# A Minibinder Against a Lachnospiraceae Phosphoesterase

The target is a phosphoesterase from Lachnospiraceae.

Target sequence: MKYYISDLHLFHENAIAFDPRPFASLQEMHDTIGKEHYSLVLSHYPIFSWRNMGRGRILLYGHTHESEEDRFYQKCLSEMRANDCRHVYETEELRAYNVGCMRDYMNYTPRTLEEILNSRSKV

Starting binder, the first reference: GPVVVMNDEQARGAARAAELLREIKDAPSGDHPAYKKEIFANLRVASGLKPDAELSPDEREGFLLFIASVQRKNGSNIDFTQ

Co-folded model of the target and the binder:
Amino acid sequence: MKYYISDLHLFHENAIAFDPRPFASLQEMHDTIGKEHYSLVLSHYPIFSWRNMGRGRILLYGHTHESEEDRFYQKCLSEMRANDCRHVYETEELRAYNVGCMRDYMNYTPRTLEEILNSRSKV
Amino acid sequence: GPVVVMNDEQARGAARAAELLREIKDAPSGDHPAYKKEIFANLRVASGLKPDAELSPDEREGFLLFIASVQRKNGSNIDFTQ
Repeated sequence: MKYYISDLHLFHENAIAFDPRPFASLQEMHDTIGKEHYSLVLSHYPIFSWRNMGRGRILLYGHTHESEEDRFYQKCLSEMRANDCRHVYETEELRAYNVGCMRDYMNYTPRTLEEILNSRSKV
Repeated sequence: GPVVVMNDEQARGAARAAELLREIKDAPSGDHPAYKKEIFANLRVASGLKPDAELSPDEREGFLLFIASVQRKNGSNIDFTQ
């Protein structure tokens, strides 16, 4: 099973060797929940566009924590979907999740995709 | 930091380290420097190859990855041998 977390830091040599990608690089990933298949993009930063975002590919990102910048980014995604006048997006929403370790729902714990997708539901 | 992907064992190791750090954060702040040294000593022992709390190679990797993020507290590296 795969677990995701970002903003674990943040030491010079040894932890960067564990994930040597530069902060601007993107990683594509696949995952499953039961029989459902998911396609993901992993990024240090929130981004406005990623390959197949309109076909349901999910972005997992970090950096912005629980900031006003993060809230604005999420509003931007909602506005982009709501203003899809040409019906280019095939999904009901453009999905991006902040998986920063200090987010309340993350609570410094690596999370499965299912836990991340359920993070916007009150439990 | 980049989004890190972990397997089951690595995630267990990281979760163990996270739990220990939460216990540290809940401790009284009055003895913070001495308490910090004791906590790092305990985390170093827990991350070692001691048979009493045997960690798999992957659990150990997840544990150490999480602990290393604490070493940059106050913008400096903290040597576990101290």

All structures and binding effects below are computed from models, not measured, and each should be read as a prediction.

## 1. Val5 to Leu, Asn7 to Ser, Arg72 to Ala

In the reference, Val5 lies on the binder's edge strand against the target's Lys2 and Tyr4. Asn7, in the loop that follows, grazes Met1 and Tyr3, and Arg72, on the third helix, grazes His9 and His12. Looked at together, the three mutations get a plain predicted call: they reduce binding. The reference stays. The model gives no reliable placement for the mutant, so the cause is open; the bulkier Leu5 may fit poorly on the strand.

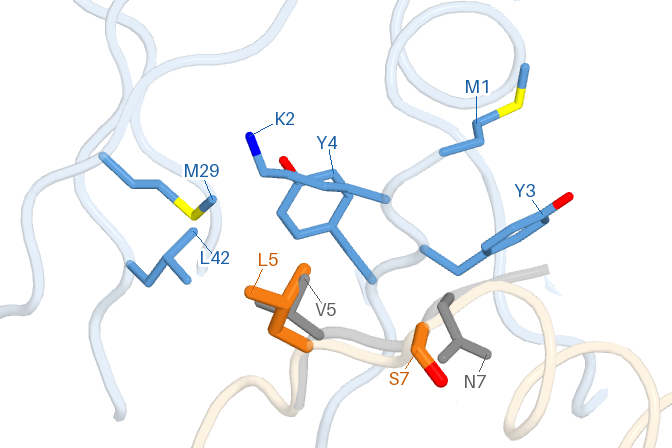
Val5 to Leu and Asn7 to Ser, near target residues Lys2, Tyr3 and Tyr4, with the old side chains gray, the new ones orange and the target's residues blue. Dashes in these pictures mark polar contacts in a single prediction; the text counts only contacts that most of the models share.

## 2. Asp8 to Ser, Ala11 to Asp

Both residues sit on the binder's first helix. The Asp8 side chain hydrogen-bonds to the backbone of the target's Met1 and touches Tyr3; Ala11 rests on Tyr3 and Pro110. Engineered into the reference, the pair is predicted to loosen binding, and it is not kept. No dependable pose survives. A likely reason is that Asp11 puts a charge where a small, nonpolar side chain met a ring and a proline.

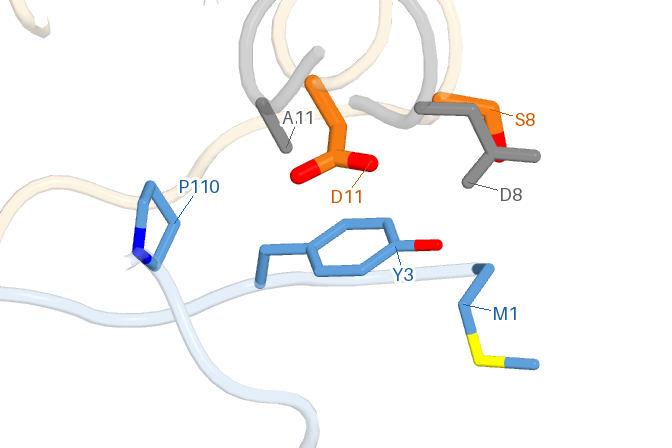
Asp8 to Ser and Ala11 to Asp, beside the target's Met1, Tyr3 and Pro110.

## 3. Asp8 to Glu, Gln10 to Glu, Leu65 to Arg

Asp8 makes the Met1 and Tyr3 contacts just described. Gln10, on the same helix, brushes the target's Phe18, and Leu65, on the third helix, packs against that same phenylalanine. With these mutations, predicted binding holds about steady, and the reference is unchanged. Glu8 keeps Tyr3 but loses the hydrogen bond to Met1, Glu10 touches nothing consistently, and the binder's Glu61 lets go of Phe18. Arg65 still covers Phe18, perhaps because its long chain can lie along the ring.

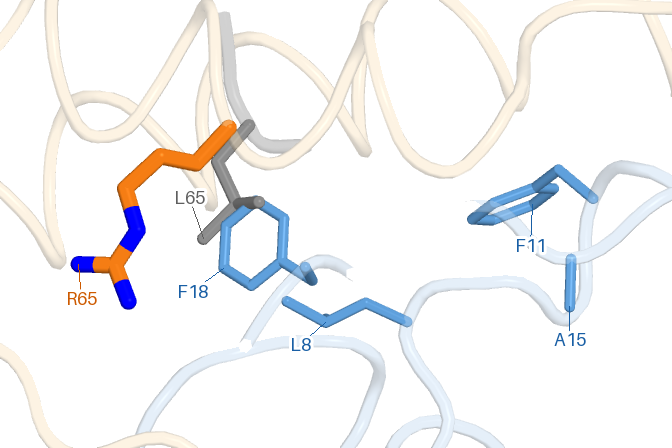
Leu65 to Arg, facing the target's Phe11 and Phe18.

## 4. Gly1 to His, Val3 to Tyr, Met6 to Lys

These positions span the binder's first segment. The backbone of Gly1 hydrogen-bonds to the target's Asp7 and His44. Val3 fills a pocket formed by Tyr4, Ser6, Leu42, Tyr61 and Val99, and its backbone bonds to Arg21. Met6 pairs with Tyr3 through the strand backbone and covers Pro110. The triple mutant is expected to weaken binding severely, so the reference stands. With no trustworthy pose, the inference rests on size and charge: Tyr3 of the binder may be too large for the valine's pocket, and Lys6 places a charge on a greasy contact.

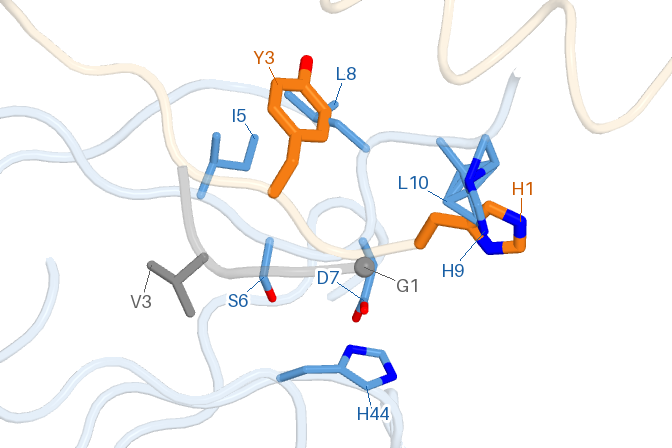
Gly1 to His and Val3 to Tyr, laid onto the earlier design's pose, near the target's Ser6, Asp7 and His44.

## 5. Leu65 to Tyr, Ala68 to Glu

Two third-helix residues change. Leu65 packs on the target's Phe18, and Ala68 on Phe11. The consequence for complex formation is predicted to be no real difference, and neither mutation is carried forward. Tyr65 keeps Phe18 and adds Leu8, while Glu68 gives up Phe11 for a faint touch on His12. The broader aromatic contact may offset the lost one.

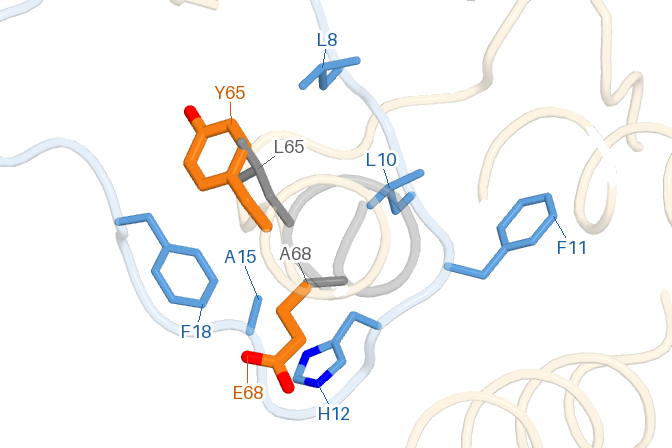
Leu65 to Tyr and Ala68 to Glu, among the target's Leu8, Phe11, His12 and Phe18.

## 6. Gly1 to Asp, Val5 to Phe, Glu61 to Asp

Gly1 holds Asp7 and His44 by its backbone, Val5 covers Lys2 and Tyr4, and Glu61, on the third helix, reaches the target's Phe18. This combination may render the binder far less potent than the reference, by prediction, and it is dropped. The mutant's pose is unreliable. One plausible contributor is Asp1, which would set a negative charge near the target's own Asp7.

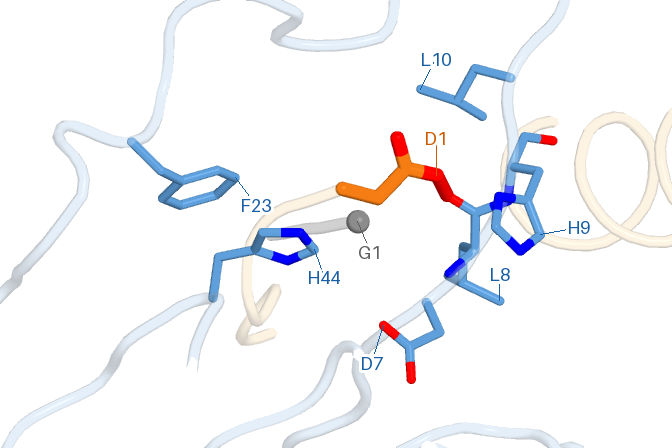
Gly1 to Asp, near the target's Asp7 and His44.

## 7. Val4 to Leu, Asp8 to Ile

Val4 is a strand residue: its backbone pairs with the target's Ile5 and its side chain touches Phe18. Asp8 bonds to the Met1 backbone and contacts Tyr3. The predicted call on this double mutant is reduced binding, and the reference remains. No firm pose is available to show why, but Ile8 cannot make the side-chain hydrogen bond that Asp8 makes.

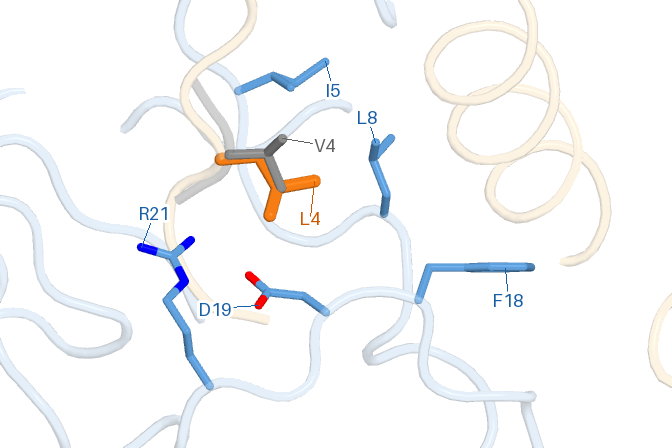
Val4 to Leu, near the target's Ile5 and Phe18.

## 8. Val3 to Ala, Arg22 to His

Val3 sits in its pocket of Tyr4, Ser6, Leu42, Tyr61 and Val99. Arg22, on the first helix, skims the target's Asn107, Tyr108 and Thr109. Engineered into the reference, the two mutations are predicted to loosen binding, and they are set aside. The pose is again uncertain. Alanine is smaller than valine and probably leaves the pocket underfilled.

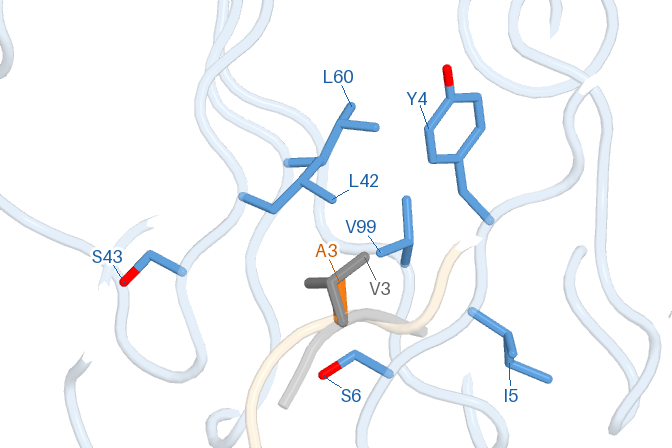
Val3 to Ala, in the target pocket that includes Tyr4, Ser6, Leu42 and Val99.

## 9. Val4 to Pro, Asp8 to Glu, Arg72 to Lys

Val4 pairs with the target's Ile5 along the strand, Asp8 holds Met1 and Tyr3, and Arg72 grazes His9 and His12. With all three changed, predicted binding weakens drastically; the reference stays. The model finds no settled pose. Proline is a poor strand residue and cannot supply a backbone N–H, so Pro4 is the natural suspect, though the trio is not separated.

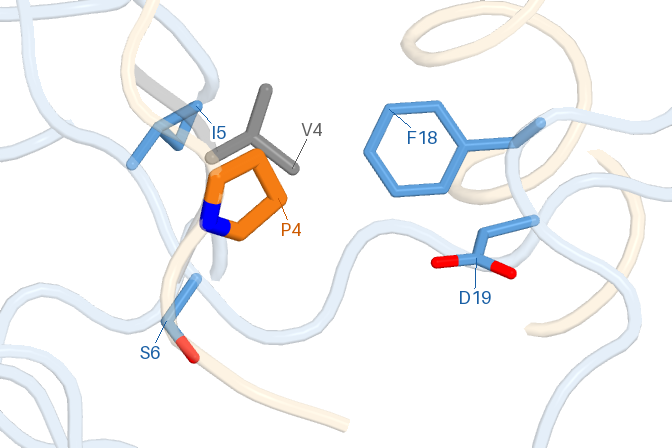
Val4 to Pro, near the target's Ile5, Ser6 and Phe18.

## 10. Asp8 to Glu, Glu61 to Arg, Arg72 to Lys

Asp8 contacts Met1 and Tyr3, Glu61 touches the target's Phe18, and Arg72 lightly meets His9 and His12. This mutant is expected to weaken binding, and nothing is carried forward. Its pose is not dependable, so contacts cannot explain the result. Glu8 also appears in the mutant that held steady, which hints that it is not the whole problem.

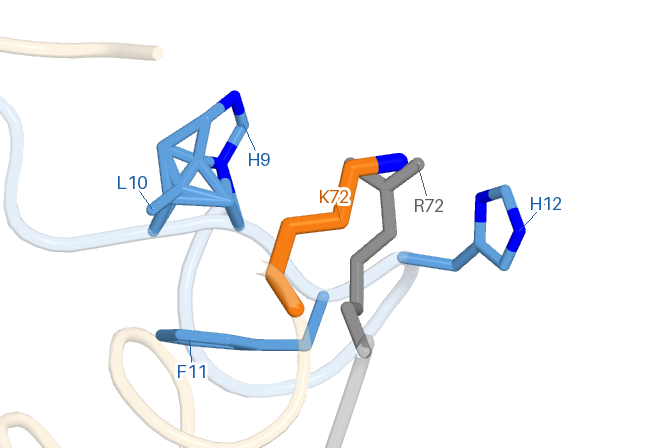
Arg72 to Lys, laid onto the earlier design's pose, near the target's His9 and His12.

## 11. Phe63 to Met, Val70 to Ala

Both residues lie on the third helix, and neither has a steady contact with the target in the reference. The consequence for complex formation is a large predicted gain, and this double mutant becomes the new reference. The binder shifts on the target. Met63 now packs on Leu10 and Ala70 on Tyr108; Leu43 and Phe66 also reach Leu10, and Leu65 moves from Phe18 to His9. The bonds and contacts to Arg21 and Phe18 made by Val3 and Glu61 are lost. Smaller or more flexible side chains may let the helix settle closer, but the two mutations are not separated.

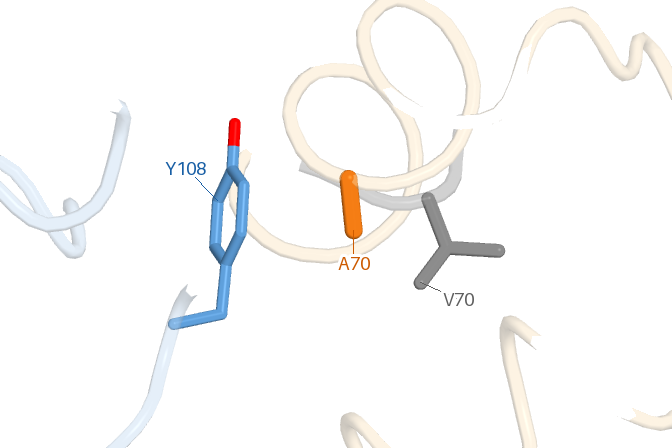
Val70 to Ala beside the target's Tyr108, with the old binder laid onto the new pose.

## 12. Leu43 to Trp, Ala46 to Lys, Leu65 to Asn

Leu43, on the second helix, packs on the target's Leu10, which Ala46 barely reaches; Leu65 covers His9. Relative to the new reference, this mutant may be far less potent, by prediction, and it is rejected. The pose shifts again: Trp43 and Lys46 have no steady contact, Asn65 turns to Phe18, and Met63 and Phe66 both lose Leu10. Trp43 may simply be too bulky for the space leucine occupied.

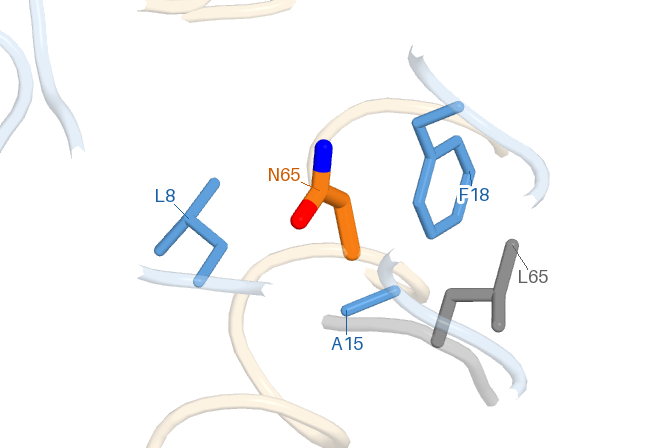
Leu65 to Asn near the target's Leu8 and Phe18, with the old binder laid onto the new pose.

## 13. Gly1 to Ser, Ala14 to Asn, Glu61 to Gln

Gly1 still bonds through its backbone to the target's Asp7 and His44. Ala14, on the first helix, rests on Pro110, and Glu61 no longer has a steady contact. The predicted call is enhanced binding, and all three mutations enter the new reference. Yet the contacts barely move: Ser1 keeps His44 but not Asp7, Asn14 stays on Pro110, and Gln61 remains free. They do not explain the gain, nor which mutation brings it.

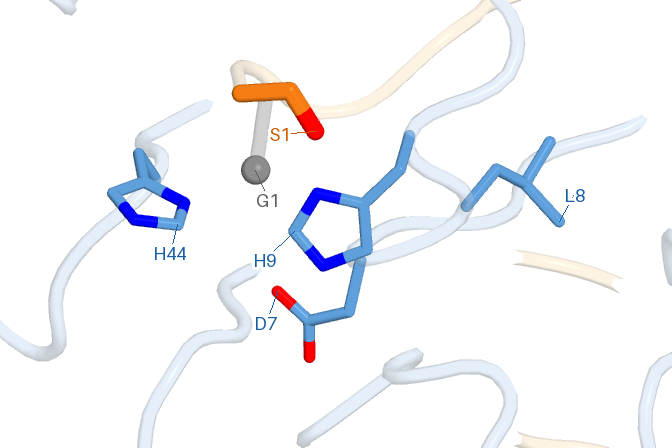
Gly1 to Ser, near the target's Asp7 and His44.

## 14. Met6 to Phe, Arg22 to Ala, Leu43 to Ile

Met6 pairs with the target's Tyr3 and covers Phe11 and Pro110, Arg22 grazes Asn107, and Leu43 packs on Leu10. Engineered into the reference, the trio is predicted to loosen binding greatly, and it is discarded. Phe6 keeps the backbone pairing but trades Phe11 for Ile5 and Leu8. Ala22 touches nothing, Ile43 only skims Leu10, and Met63 loses it. The rigid ring at position 6 may disturb the packing around it.

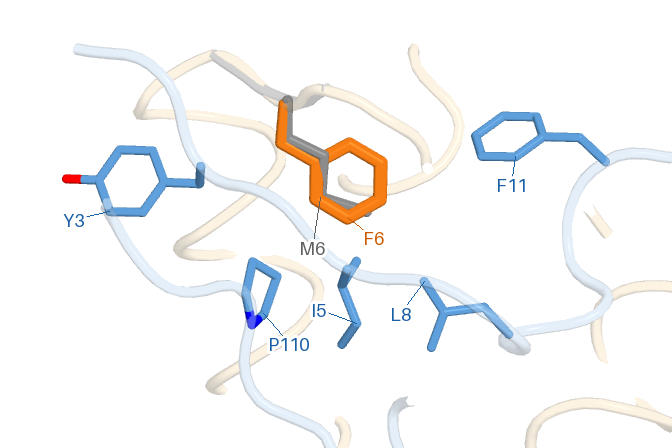
Met6 to Phe, among the target's Tyr3, Leu8, Phe11 and Pro110.

## 15. Pro2 to Met, Ala46 to Asn, Leu65 to Pro

Pro2 skims the target's Ile5, Ser6 and His44, Ala46 lightly meets Leu10 and Phe11, and Leu65 packs on His9. With these mutations, predicted binding weakens, and the reference holds. Met2 gains Phe23, Arg22 bonds to the Asn107 backbone, and the binder's Lys73 forms a salt bridge with the target's Glu66. Pro65, however, barely reaches His9, and proline tends to disrupt a helix, which may outweigh those gains.

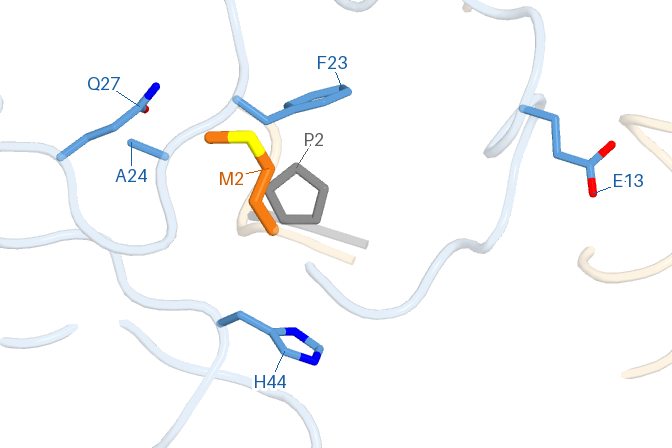
Pro2 to Met, near the target's Phe23 and His44.

## 16. Asp8 to Asn, Asn14 to His

In the current reference, Asp8 only grazes Met1 and Tyr3, while Asn14 packs on Pro110. The double mutant is expected to weaken binding, and neither mutation is kept. Asn8 touches the same residues as before. His14 gains Leu8 and a side-chain hydrogen bond to the Tyr108 backbone, but the binder's Ser69 loses packing on Tyr108. The added contacts do not account for the loss.

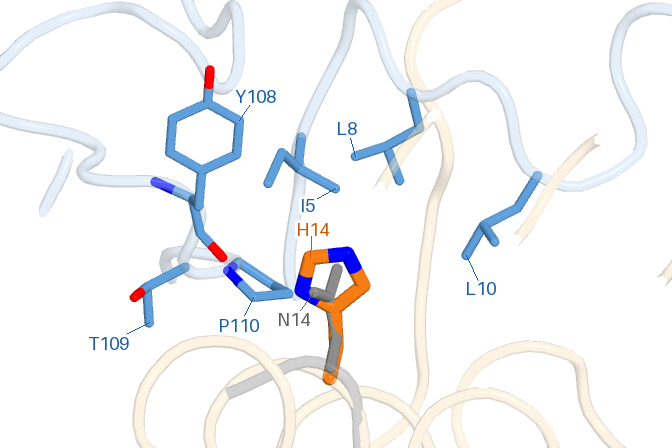
Asn14 to His, near the target's Leu8, Tyr108 and Pro110.

## The best design

The best design is the mutant from section 13, which carries Phe63 to Met, Val70 to Ala, Gly1 to Ser, Ala14 to Asn and Glu61 to Gln. Its predicted binding is far better than that of the starting binder.

Final sequence: SPVVVMNDEQARGNARAAELLREIKDAPSGDHPAYKKEIFANLRVASGLKPDAELSPDERQGMLLFIASAQRKNGSNIDFTQ

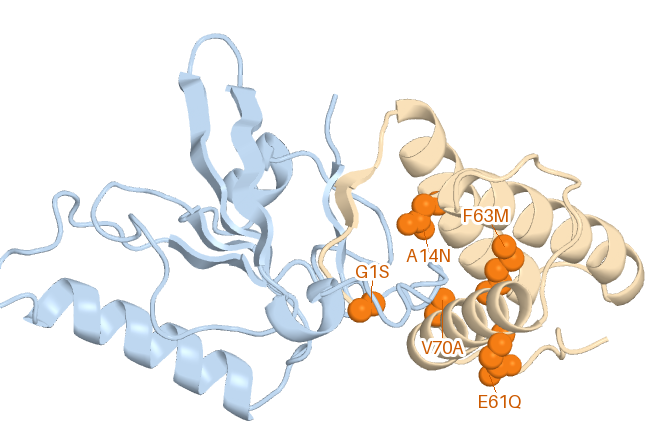
The whole final complex, target pale blue and binder pale orange, with the side chains at positions 1, 14, 61, 63 and 70 that differ from the start as orange spheres.

## What this target wants from a binder

The predictions favor a binder whose first strand pairs with the target's Tyr3 and Ile5 and carries modest, nonpolar side chains: valine at 3, 4 and 5, methionine at 6. Every mutant altered at these positions is predicted to be worse, whether the replacement is smaller, larger, charged or proline, though each also carries other mutations.

On the first helix, Ala11 and Ala18 suit the surface of Tyr3, Tyr108 and Pro110, and a charge at 11 looks unwise. Asparagine at 14 belongs to a favorable trio, while histidine there belongs to a losing pair. Asp8 is best left alone: glutamate is tolerated once, but the other replacements appear only in weaker mutants.

The helices should offer Leu10 and Tyr108 compact, flexible or small side chains: Leu43, Met63, Phe66 and Ala70. Tryptophan and isoleucine at 43 both occur in sharply weaker mutants. Position 65 accepts arginine or tyrosine in the original pose, but after the shift asparagine and proline accompany losses, so leucine is the safer choice. Lys73 also merits keeping, since it pairs with the target's Asp104 and bonds to the Met102 backbone.

Finally, new contacts alone are a poor guide: some mutants gain them and are still predicted to bind less well.